Antibody mutations against the putative HNH nuclease YajD

A tryptophan near the very end of the target chain marks this site, which also takes in a helical stretch near the start and a loop from the middle. The target is YajD, a putative HNH nuclease from Bacillota, possibly just one domain of it, and the binder is an antibody Fv. All structures and outcomes here are model predictions, and experiments might disagree.

Target: MNKKLYNYIITGDVDKFYNDRIWRKKRRYIIERDNKECQKCKRKGGYSKATCVHHKKHLKEYPLLALDDDNLESLCDTCHNEEHPEKLIKNTKEKFTTEERWE

Starting Fv: VH: QVQLVQSGAEVKKPGASVKVSCKASGYTISDYILSWVRQAPGQGLEWMGWILQKVGIDSYNQKLQGRVTMTTDTSTSTAYMELRSLRSDDTAVYYCARGLQNLSLSKGYWGQGTLVTVSS VL: DIVMTQSPDSLAVSLGERATINCKSSQSLYKSSTGINRLTWYQQKPGQPPKLLIYWASTRASGVPDRFSGSGSGTDFTLTISSLQAEDVAVYYCQSSYTTEPTFGQGTKLEIK

The two are predicted to dock like this:
């Protein structure tokens, strides 16, 4: 297991987690697994292009599920924002956090 | 519901060791960071260390270096903190705690405390 | 190591009056990637373990009365009790979670004047 990635989660250094090579490879894999489409839209019978990879159980609380394929799904921005409405108020100018928002 | 229940009070001589247990219920103990904190009589809180067993990572307070060992027995859902080479200034209430990292869904869970008295 | 320094060490306040406790860290606790200050406040009554009051500098934990508030950013943080009640007699601690090694302030004892 990659101890460095889990330390980033524990300390809230989310930019370092999402910039790590291991996360970027996992993200690509999940998007291809999901046929590049939003899984929440798909469950509703619709279609939207995936723009991010979402942790179903939040990264901060469930660090062991950080790279678990079953805890990861591709979402569009709209569906991702529905999962994290409190983050819509915050500026997204911070690098490398705009695709996988906390909470 | 999450609960942390610690072993009973202990009286030790200088130079001995003590091993405090912390039995967790309501969650899988190895899946979360478990911290140990102590408090000498009339004093503040001193963080001792934490362990995240399933990932195999930990951190120890450097001021206690070499004297503290933390372990987890998943089969009994019990964490242990062992403090060796006891001194009189190790007299304290020892707590296990979950949630000191204040992750977004974390809640503060503390054991009831274990008084360890080190005296001649 | 992050050093957390509280002031004052002890404080006596009349019932119904405002109590203010300060906490200063040796380095910034602000995580720019999340916009969160990694500062926590605990209340500890005699014979009890600490109880979570405030996390992320200003967010009240569930069940904490509105009279408790946290403020501040970076290195300077404040816990305020707007109208002191008898049950608020306790020792208050700040705690950093900015690194993997959390650290506590030395505590502030709050008493009724």
């Amino acid at each position: 297991m990659n101890k460095k990635l889990y330390n980033y989660i524990i300390t809230g250094d989310v930019d370092k987690f999402y910039n790590d090579r291991i996360w970027r490879k996992k993200r690509r894999y999940i998007i291809e697994r999901d046929n590049k489409e939003c899984q929440k839209c798909k469950r509703k019978g619709g279609y939207s292009k995936a723009t991010c990879v979402h942790h179903k159980k939040h990264l901060k609380e469930y660090p062991l599920l950080a790279l678990d394929d079953d805890n990861l799904e591709s979402l569009c921005d709209t569906c991702h924002n529905e999962e994290h409405p409190e983050k819509l108020i915050k500026n997204t100018k911070e690098k490398f956090t705009t695709e996988e928002r906390w909470e | 519901q999450v609960q942390l229940v610690q072993s009973g009070a202990e009286v030790k001589k200088p130079g001995a060791s003590v091993k405090v247990s912390c039995k967790a219920s309501g969650y899988t103990i190895s899946d979360y960071i478990l911290s140990w904190v102590r408090q000498a009589p009339g004093q503040g809180l001193e963080w001792m260390g934490w362990i995240l067993q399933k990932v195999g990572i930990d951190s120890y307070n450097q001021k206690l270096q070499g004297r503290v060992t933390m372990t987890t027995d998943t089969s009994t859902s019990t964490a242990y903190m062992e403090l060796r080479s006891l001194r009189s200034d190790d007299t304290a209430v020892y707590y296990c705690a979950r949630g000191l990292q204040n992750l977004s869904l974390s809640k503060g869970y503390w054991g009831q405390g274990t008084l360890v008295t080190v005296s001649s | 190591d992050i050093v957390m320094t509280q002031s004052p060490d002890s404080l006596a306040v009349s019932l119904g009056e405002r109590a203010t406790i300060n906490c200063k860290s040796s380095q910034s606790l602000y995580k720019s990637s999340t916009g969160i200050n990694r500062l926590t406040w605990y209340q500890q009554k005699p014979g009890q373990p600490p109880k979570l009051l405030i996390y992320w500098a200003s967010t009240r934990a569930s069940g904490v009365p509105d009279r408790f508030s946290g403020s501040g950013s970076g290195t300077d943080f404040t816990l305020t009790i707007s109208s002191l009640q008898a049950e608020d007699v306790a020792v208050y601690y700040c705690q950093s979670s900015y690194t993997t090694e959390p650290t506590f302030g030395q505590g502030t004892k709050l008493e009724i004047k």

Numbering is sequential along each chain. Each round mutates the parent, the best design so far.

1. Q: What comes of heavy L103->Y + light T34->Y? A: The pair is predicted to be harmful. In the parent, heavy L103 in CDR-H3 rests against target K60, and light T34 in CDR-L1 against target V14 and W102. The variant has no reliable pose, perhaps because a bulky ring does not fit at one or both positions.

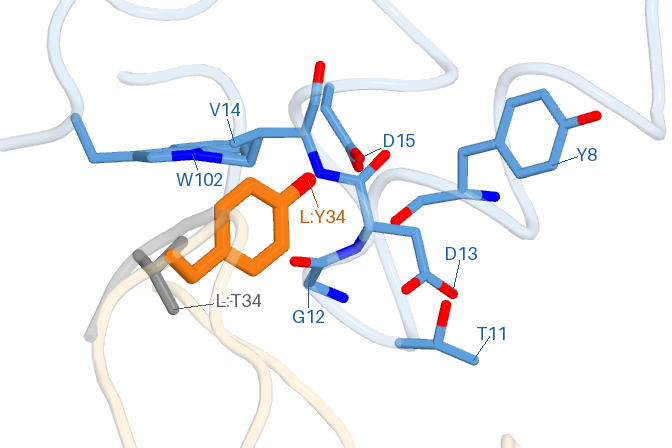
Light T34->Y on the parent's pose near target V14 and W102, with the old side chain gray, the new one orange and target residues blue. These views use one predicted model apiece and draw its polar contacts as dashes; only those that persist from model to model count as bonds in the text.

2. Q: How about light K31->M + S33->D, both in CDR-L1? A: This is predicted to bind worse. K31 forms a salt bridge with target D13, and S33 lies beside target D15. Removing a positive charge and adding a negative one plausibly clashes with this acidic patch, and the pose becomes uncertain.

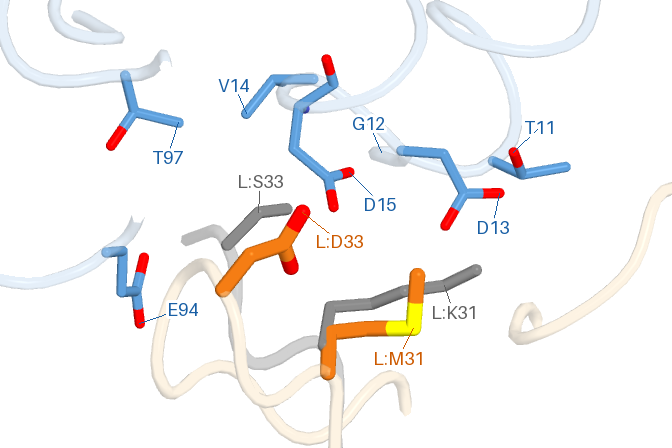
Light K31->M + S33->D on the parent's pose, with target D13 and D15.

3. Q: What do heavy S30->A + G56->D do? A: They are predicted to be neutral. Neither original residue touches the target consistently. A30 only grazes target L64 and D56 finds no steady partner, so the parent stays.

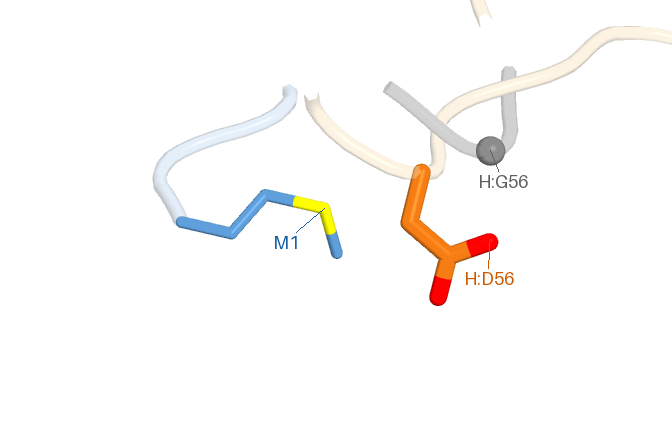
Heavy G56->D, with target M1.

4. Q: And heavy D31->N + V55->M? A: The change is predicted to be harmless, with no gain. N31 in CDR-H1 still meets target L64, and M55 in CDR-H2 covers target M1, Y6 and L64 as valine does, though the pose moves. The charge at heavy 31 seems dispensable. The parent is kept.

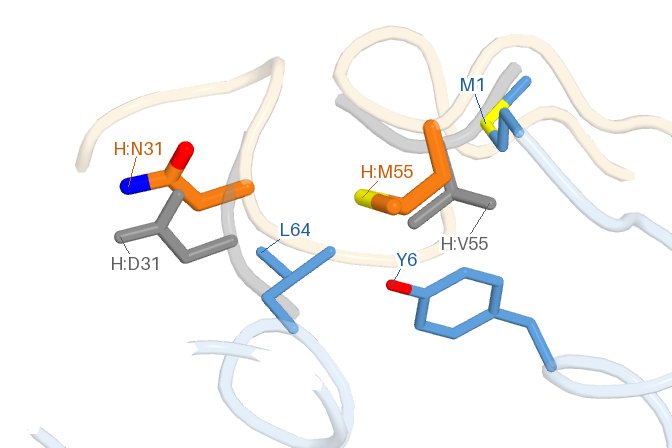
Heavy D31->N + V55->M, with target M1, Y6 and L64.

5. Q: What follows from heavy V55->L + I57->L in CDR-H2? A: The variant is predicted to bind better and becomes the parent. L55 keeps target Y6 and L64 but leaves M1, while L57 adds target Y6 to its contact with K3. As the pose adjusts, heavy L52 also reaches Y6, and heavy N102 hydrogen-bonds to the backbone of target I10, which heavy I33 and W50 release. Gathering leucines around the tyrosine ring may explain the gain.

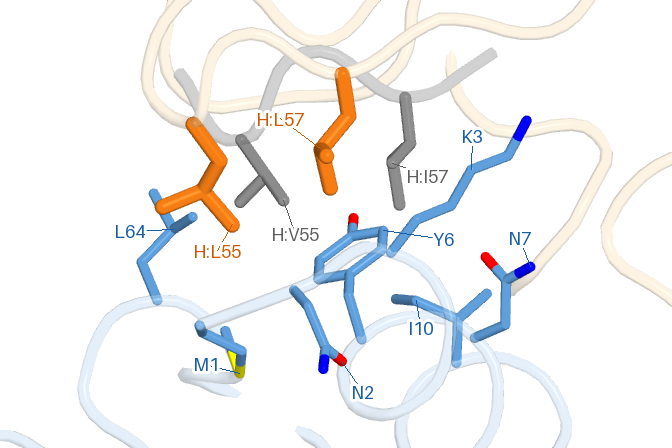
Heavy V55->L + I57->L, with target K3, Y6 and L64.

6. Q: How does light K31->N + S33->Y fare? A: It is predicted to be strongly deleterious. In this parent, K31 pairs with target D13 and S33 hydrogen-bonds to the backbone of target G12 and V14. Asparagine has no charge, and tyrosine probably cannot put its hydroxyl where serine does. No dependable pose emerges.

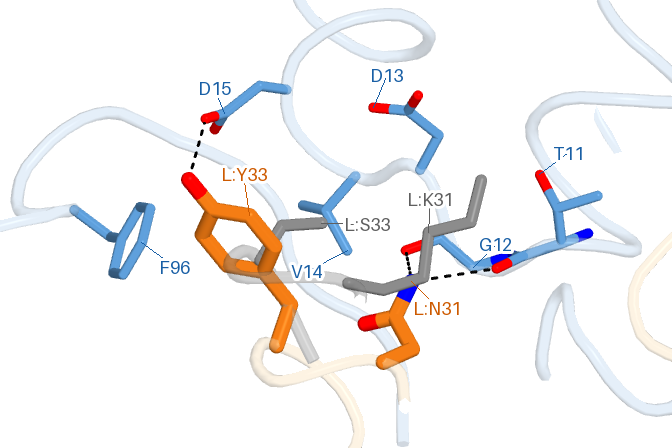
Light K31->N + S33->Y, with target G12, D13, V14 and D15.

7. Q: What about heavy L55->P + L57->I? A: These are predicted to be harmful. Both positions keep their partners, target Y6 and L64 for 55 and target K3 and Y6 for 57. The pose shifts, however: heavy I33, W50 and L103 settle on target I10, and heavy N102 loses its hydrogen bond there. Proline may reshape the loop, but the contacts give no clear cause.

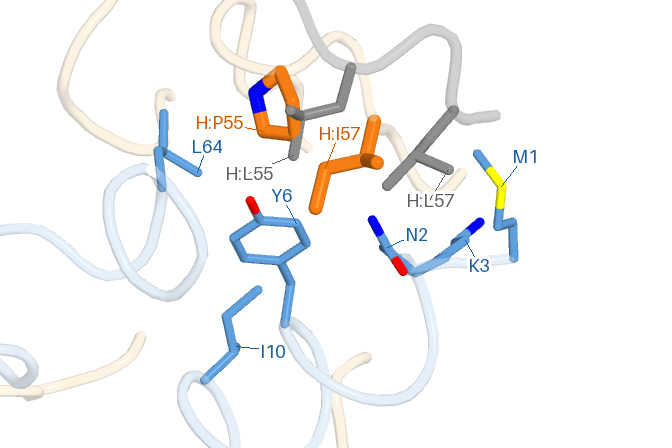
Heavy L55->P + L57->I, with target K3, Y6 and L64.

8. Q: Where does heavy L57->R + light S33->P lead? A: Predicted binding is far worse, and the pose is unresolved. Arginine would put a positive charge where leucine meets target K3 and Y6. Proline lacks the hydroxyl and backbone NH that serine can offer to target G12 and V14. Either could be responsible.

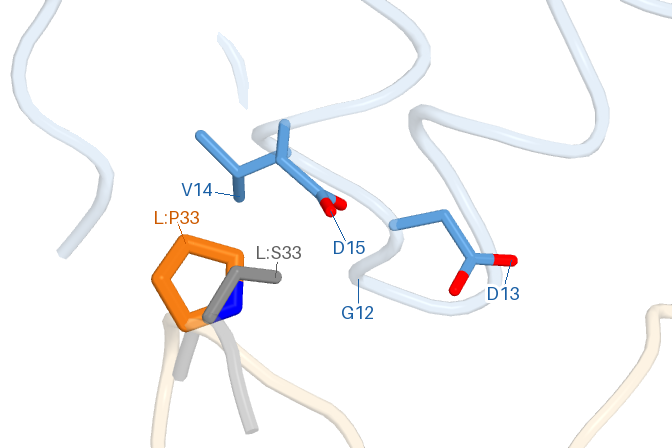
Light S33->P on the parent's pose, with target G12, V14 and D15.

9. Q: What is the effect of heavy I29->F + K107->M, in CDR-H1 and CDR-H3? A: The pair is predicted to be beneficial and is carried forward. Neither position has a steady target contact before or after, so the effect is presumably indirect, perhaps through loop support. In the shifted pose, heavy I33 and W50 return to target I10, heavy L52 and L57 leave target Y6, and a backbone hydrogen bond to target K3 passes from heavy D58 to G56.

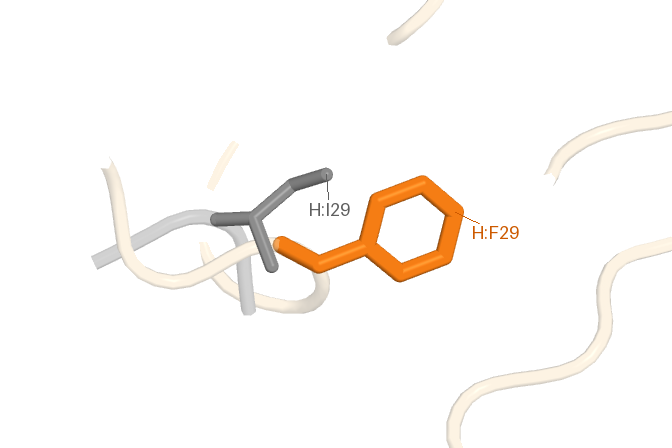
Heavy I29->F, with no target residue close enough to draw.

10. Q: What happens with heavy G56->D + N102->P? A: The result is predicted to be neutral, so the parent stands. D56 keeps the backbone hydrogen bond to target K3 and adds a salt bridge, while P102 holds target P63 but loses L64. The two effects may cancel, or an exposed salt bridge may be worth little.

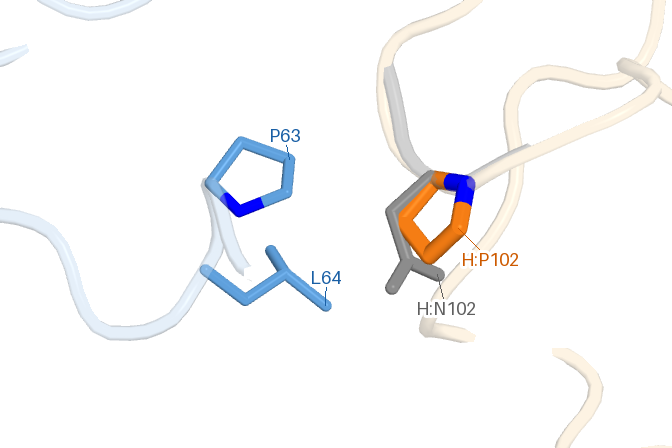
Heavy N102->P, with target P63 and L64.

11. Q: And heavy N102->P + light G35->N? A: This is predicted to be harmless, but does not displace the parent. Here P102 keeps target L64 rather than P63. Light 35 stays off the target, although light S33 gains a hydrogen bond to the backbone of target D15. Heavy 102 appears not to need its amide side chain.

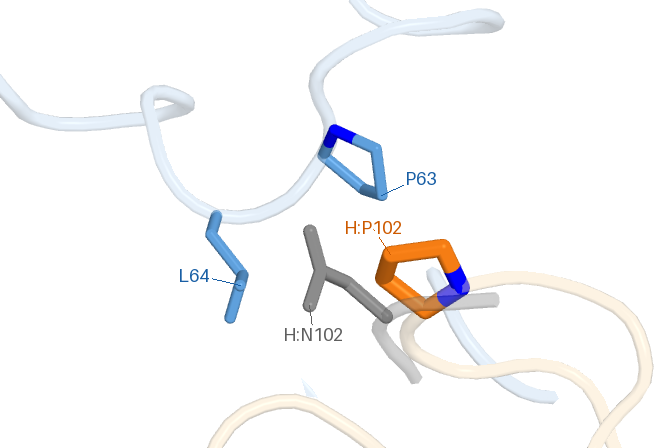
Heavy N102->P, with target P63 and L64.

12. Q: What do heavy L57->P + L105->V bring? A: They are predicted to be helpful, giving a new parent. P57 touches target Y6 as well as K3, and heavy L52 regains Y6, though heavy L55 leaves it and heavy G56 loses its hydrogen bond. In CDR-H3, V105 only brushes target I10, which leucine lay against. A stiffer CDR-H2 presenting proline to the tyrosine ring could be the reason, but neither mutation is tested alone.

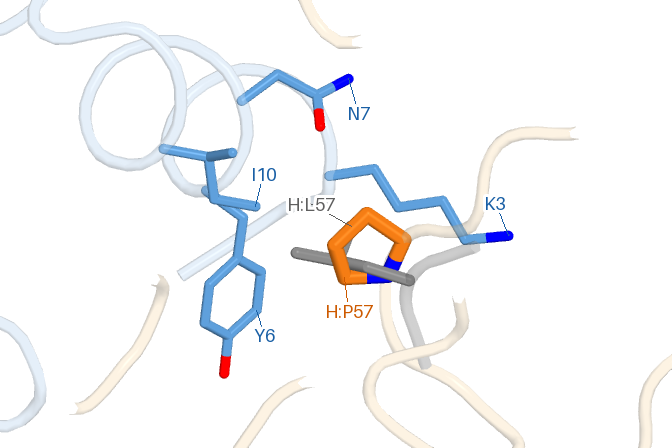
Heavy L57->P, with target K3, Y6 and I10.

13. Q: What of light S33->F + I36->M? A: The pair is predicted to be very harmful. S33 now hydrogen-bonds to target D15 and the backbone of G12, and I36 leans on target W102. Phenylalanine has no hydroxyl for such bonds, and methionine is more flexible than isoleucine. The variant lacks a trustworthy pose.

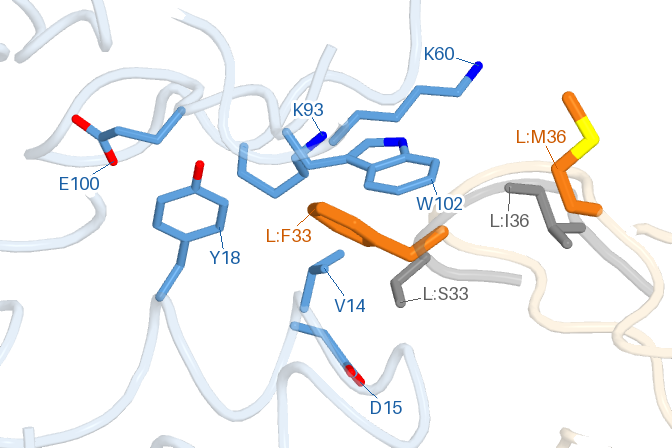
Light S33->F + I36->M on the parent's pose, with target D15 and W102.

14. Q: How do heavy D31->P + L103->P turn out? A: The variant is predicted to bind much worse. By now L103 nestles among target Y6, I9, P63 and L64, and D31 touches L64. Neither proline keeps a steady contact, and the moved pose also takes heavy P57 off target K3 and Y6. Vacating the leucine's hydrophobic niche is a likely cost.

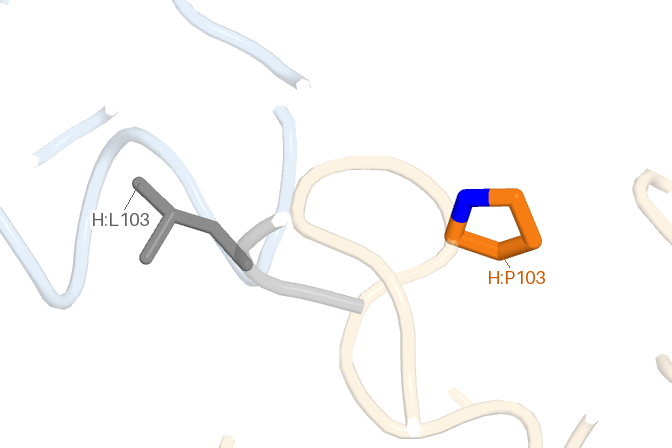
Heavy L103->P, with the parent laid onto the new pose and no target residue close enough to draw.

15. Q: What results from light S33->A + I36->L? A: These are predicted to be highly deleterious, leaving the pose in doubt. Alanine adds no bulk but removes the hydroxyl near target G12 and D15, and leucine moves the branch point next to target W102. Hydrogen bonding, exact shape or both seem to matter here.

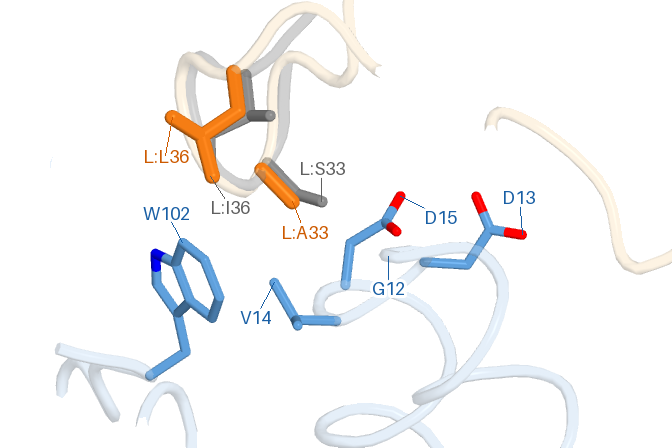
Light S33->A + I36->L on the parent's pose, with target G12, D15 and W102.

16. Q: What about heavy V105->F + light T34->I? A: Binding is predicted to be far worse. F105 makes fuller contact with target I10, while I34 keeps target V14 but trades W102 for G12. Heavy P57 cedes target K3 and Y6 to heavy L55. Those losses may outweigh the added hydrophobic surface.

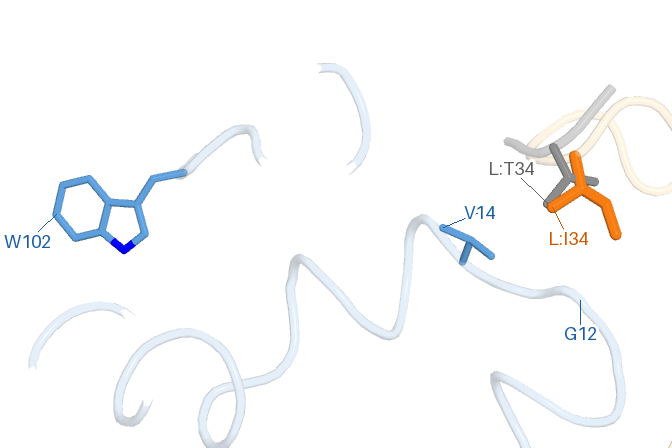
Light T34->I, with target G12, V14 and W102.

17. Q: And light K31->N + T100->G? A: The mutations are predicted to be severely harmful, with no firm pose. K31 supplies the salt bridge to target D13 and a hydrogen bond to the backbone of target T11, while T100 in CDR-L3 rests on target N7. Losing the charge, the threonine side chain or both probably unseats the light chain.

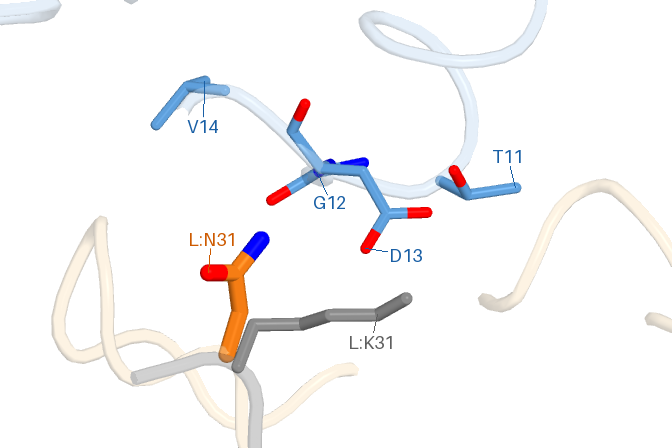
Light K31->N on the parent's pose, with target T11 and D13.

The best design comes from round 12 and carries heavy I29->F + V55->L + I57->P + L105->V + K107->M, with the light chain unchanged. It is predicted to bind far better than the start, and its interface is modelled with confidence.

Final Fv: VH: QVQLVQSGAEVKKPGASVKVSCKASGYTFSDYILSWVRQAPGQGLEWMGWILQKLGPDSYNQKLQGRVTMTTDTSTSTAYMELRSLRSDDTAVYYCARGLQNLSVSMGYWGQGTLVTVSS VL: DIVMTQSPDSLAVSLGERATINCKSSQSLYKSSTGINRLTWYQQKPGQPPKLLIYWASTRASGVPDRFSGSGSGTDFTLTISSLQAEDVAVYYCQSSYTTEPTFGQGTKLEIK

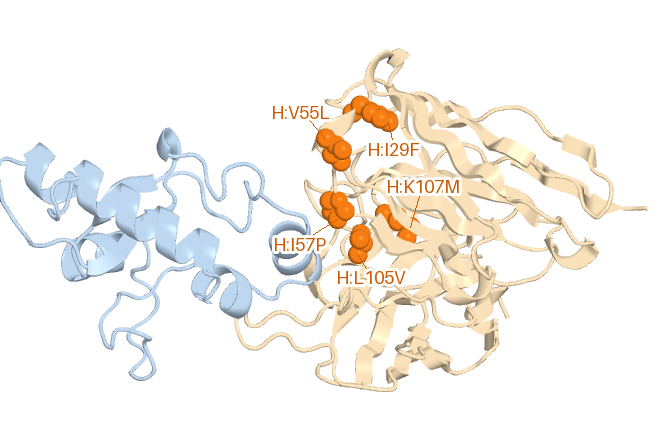
The final complex, with the target pale blue, the binder pale orange and side chains that differ from the start as orange spheres.

What does this target want? The predictions favor a polar grip from the light chain: positive K31 at target D13, small hydroxyl-bearing S33 at target G12 and D15, and R38 bonding to the backbone of target I10. Beside these, the compact branched side chains of light T34 and I36 meet target W102.

From the heavy chain they favor nonpolar cover: I33 and W50 on target I10, L52 and P57 on target Y6, and L103 among target Y6, I9, P63 and L64. Heavy 56 and 102 appear more tolerant, and positions off the interface can matter too.

The predictions argue against removing the charge at light 31, replacing light S33, enlarging light T34, altering light I36, or putting tyrosine or proline at heavy 103. Every mutation comes with a partner, so each of these preferences is an inference from pairs.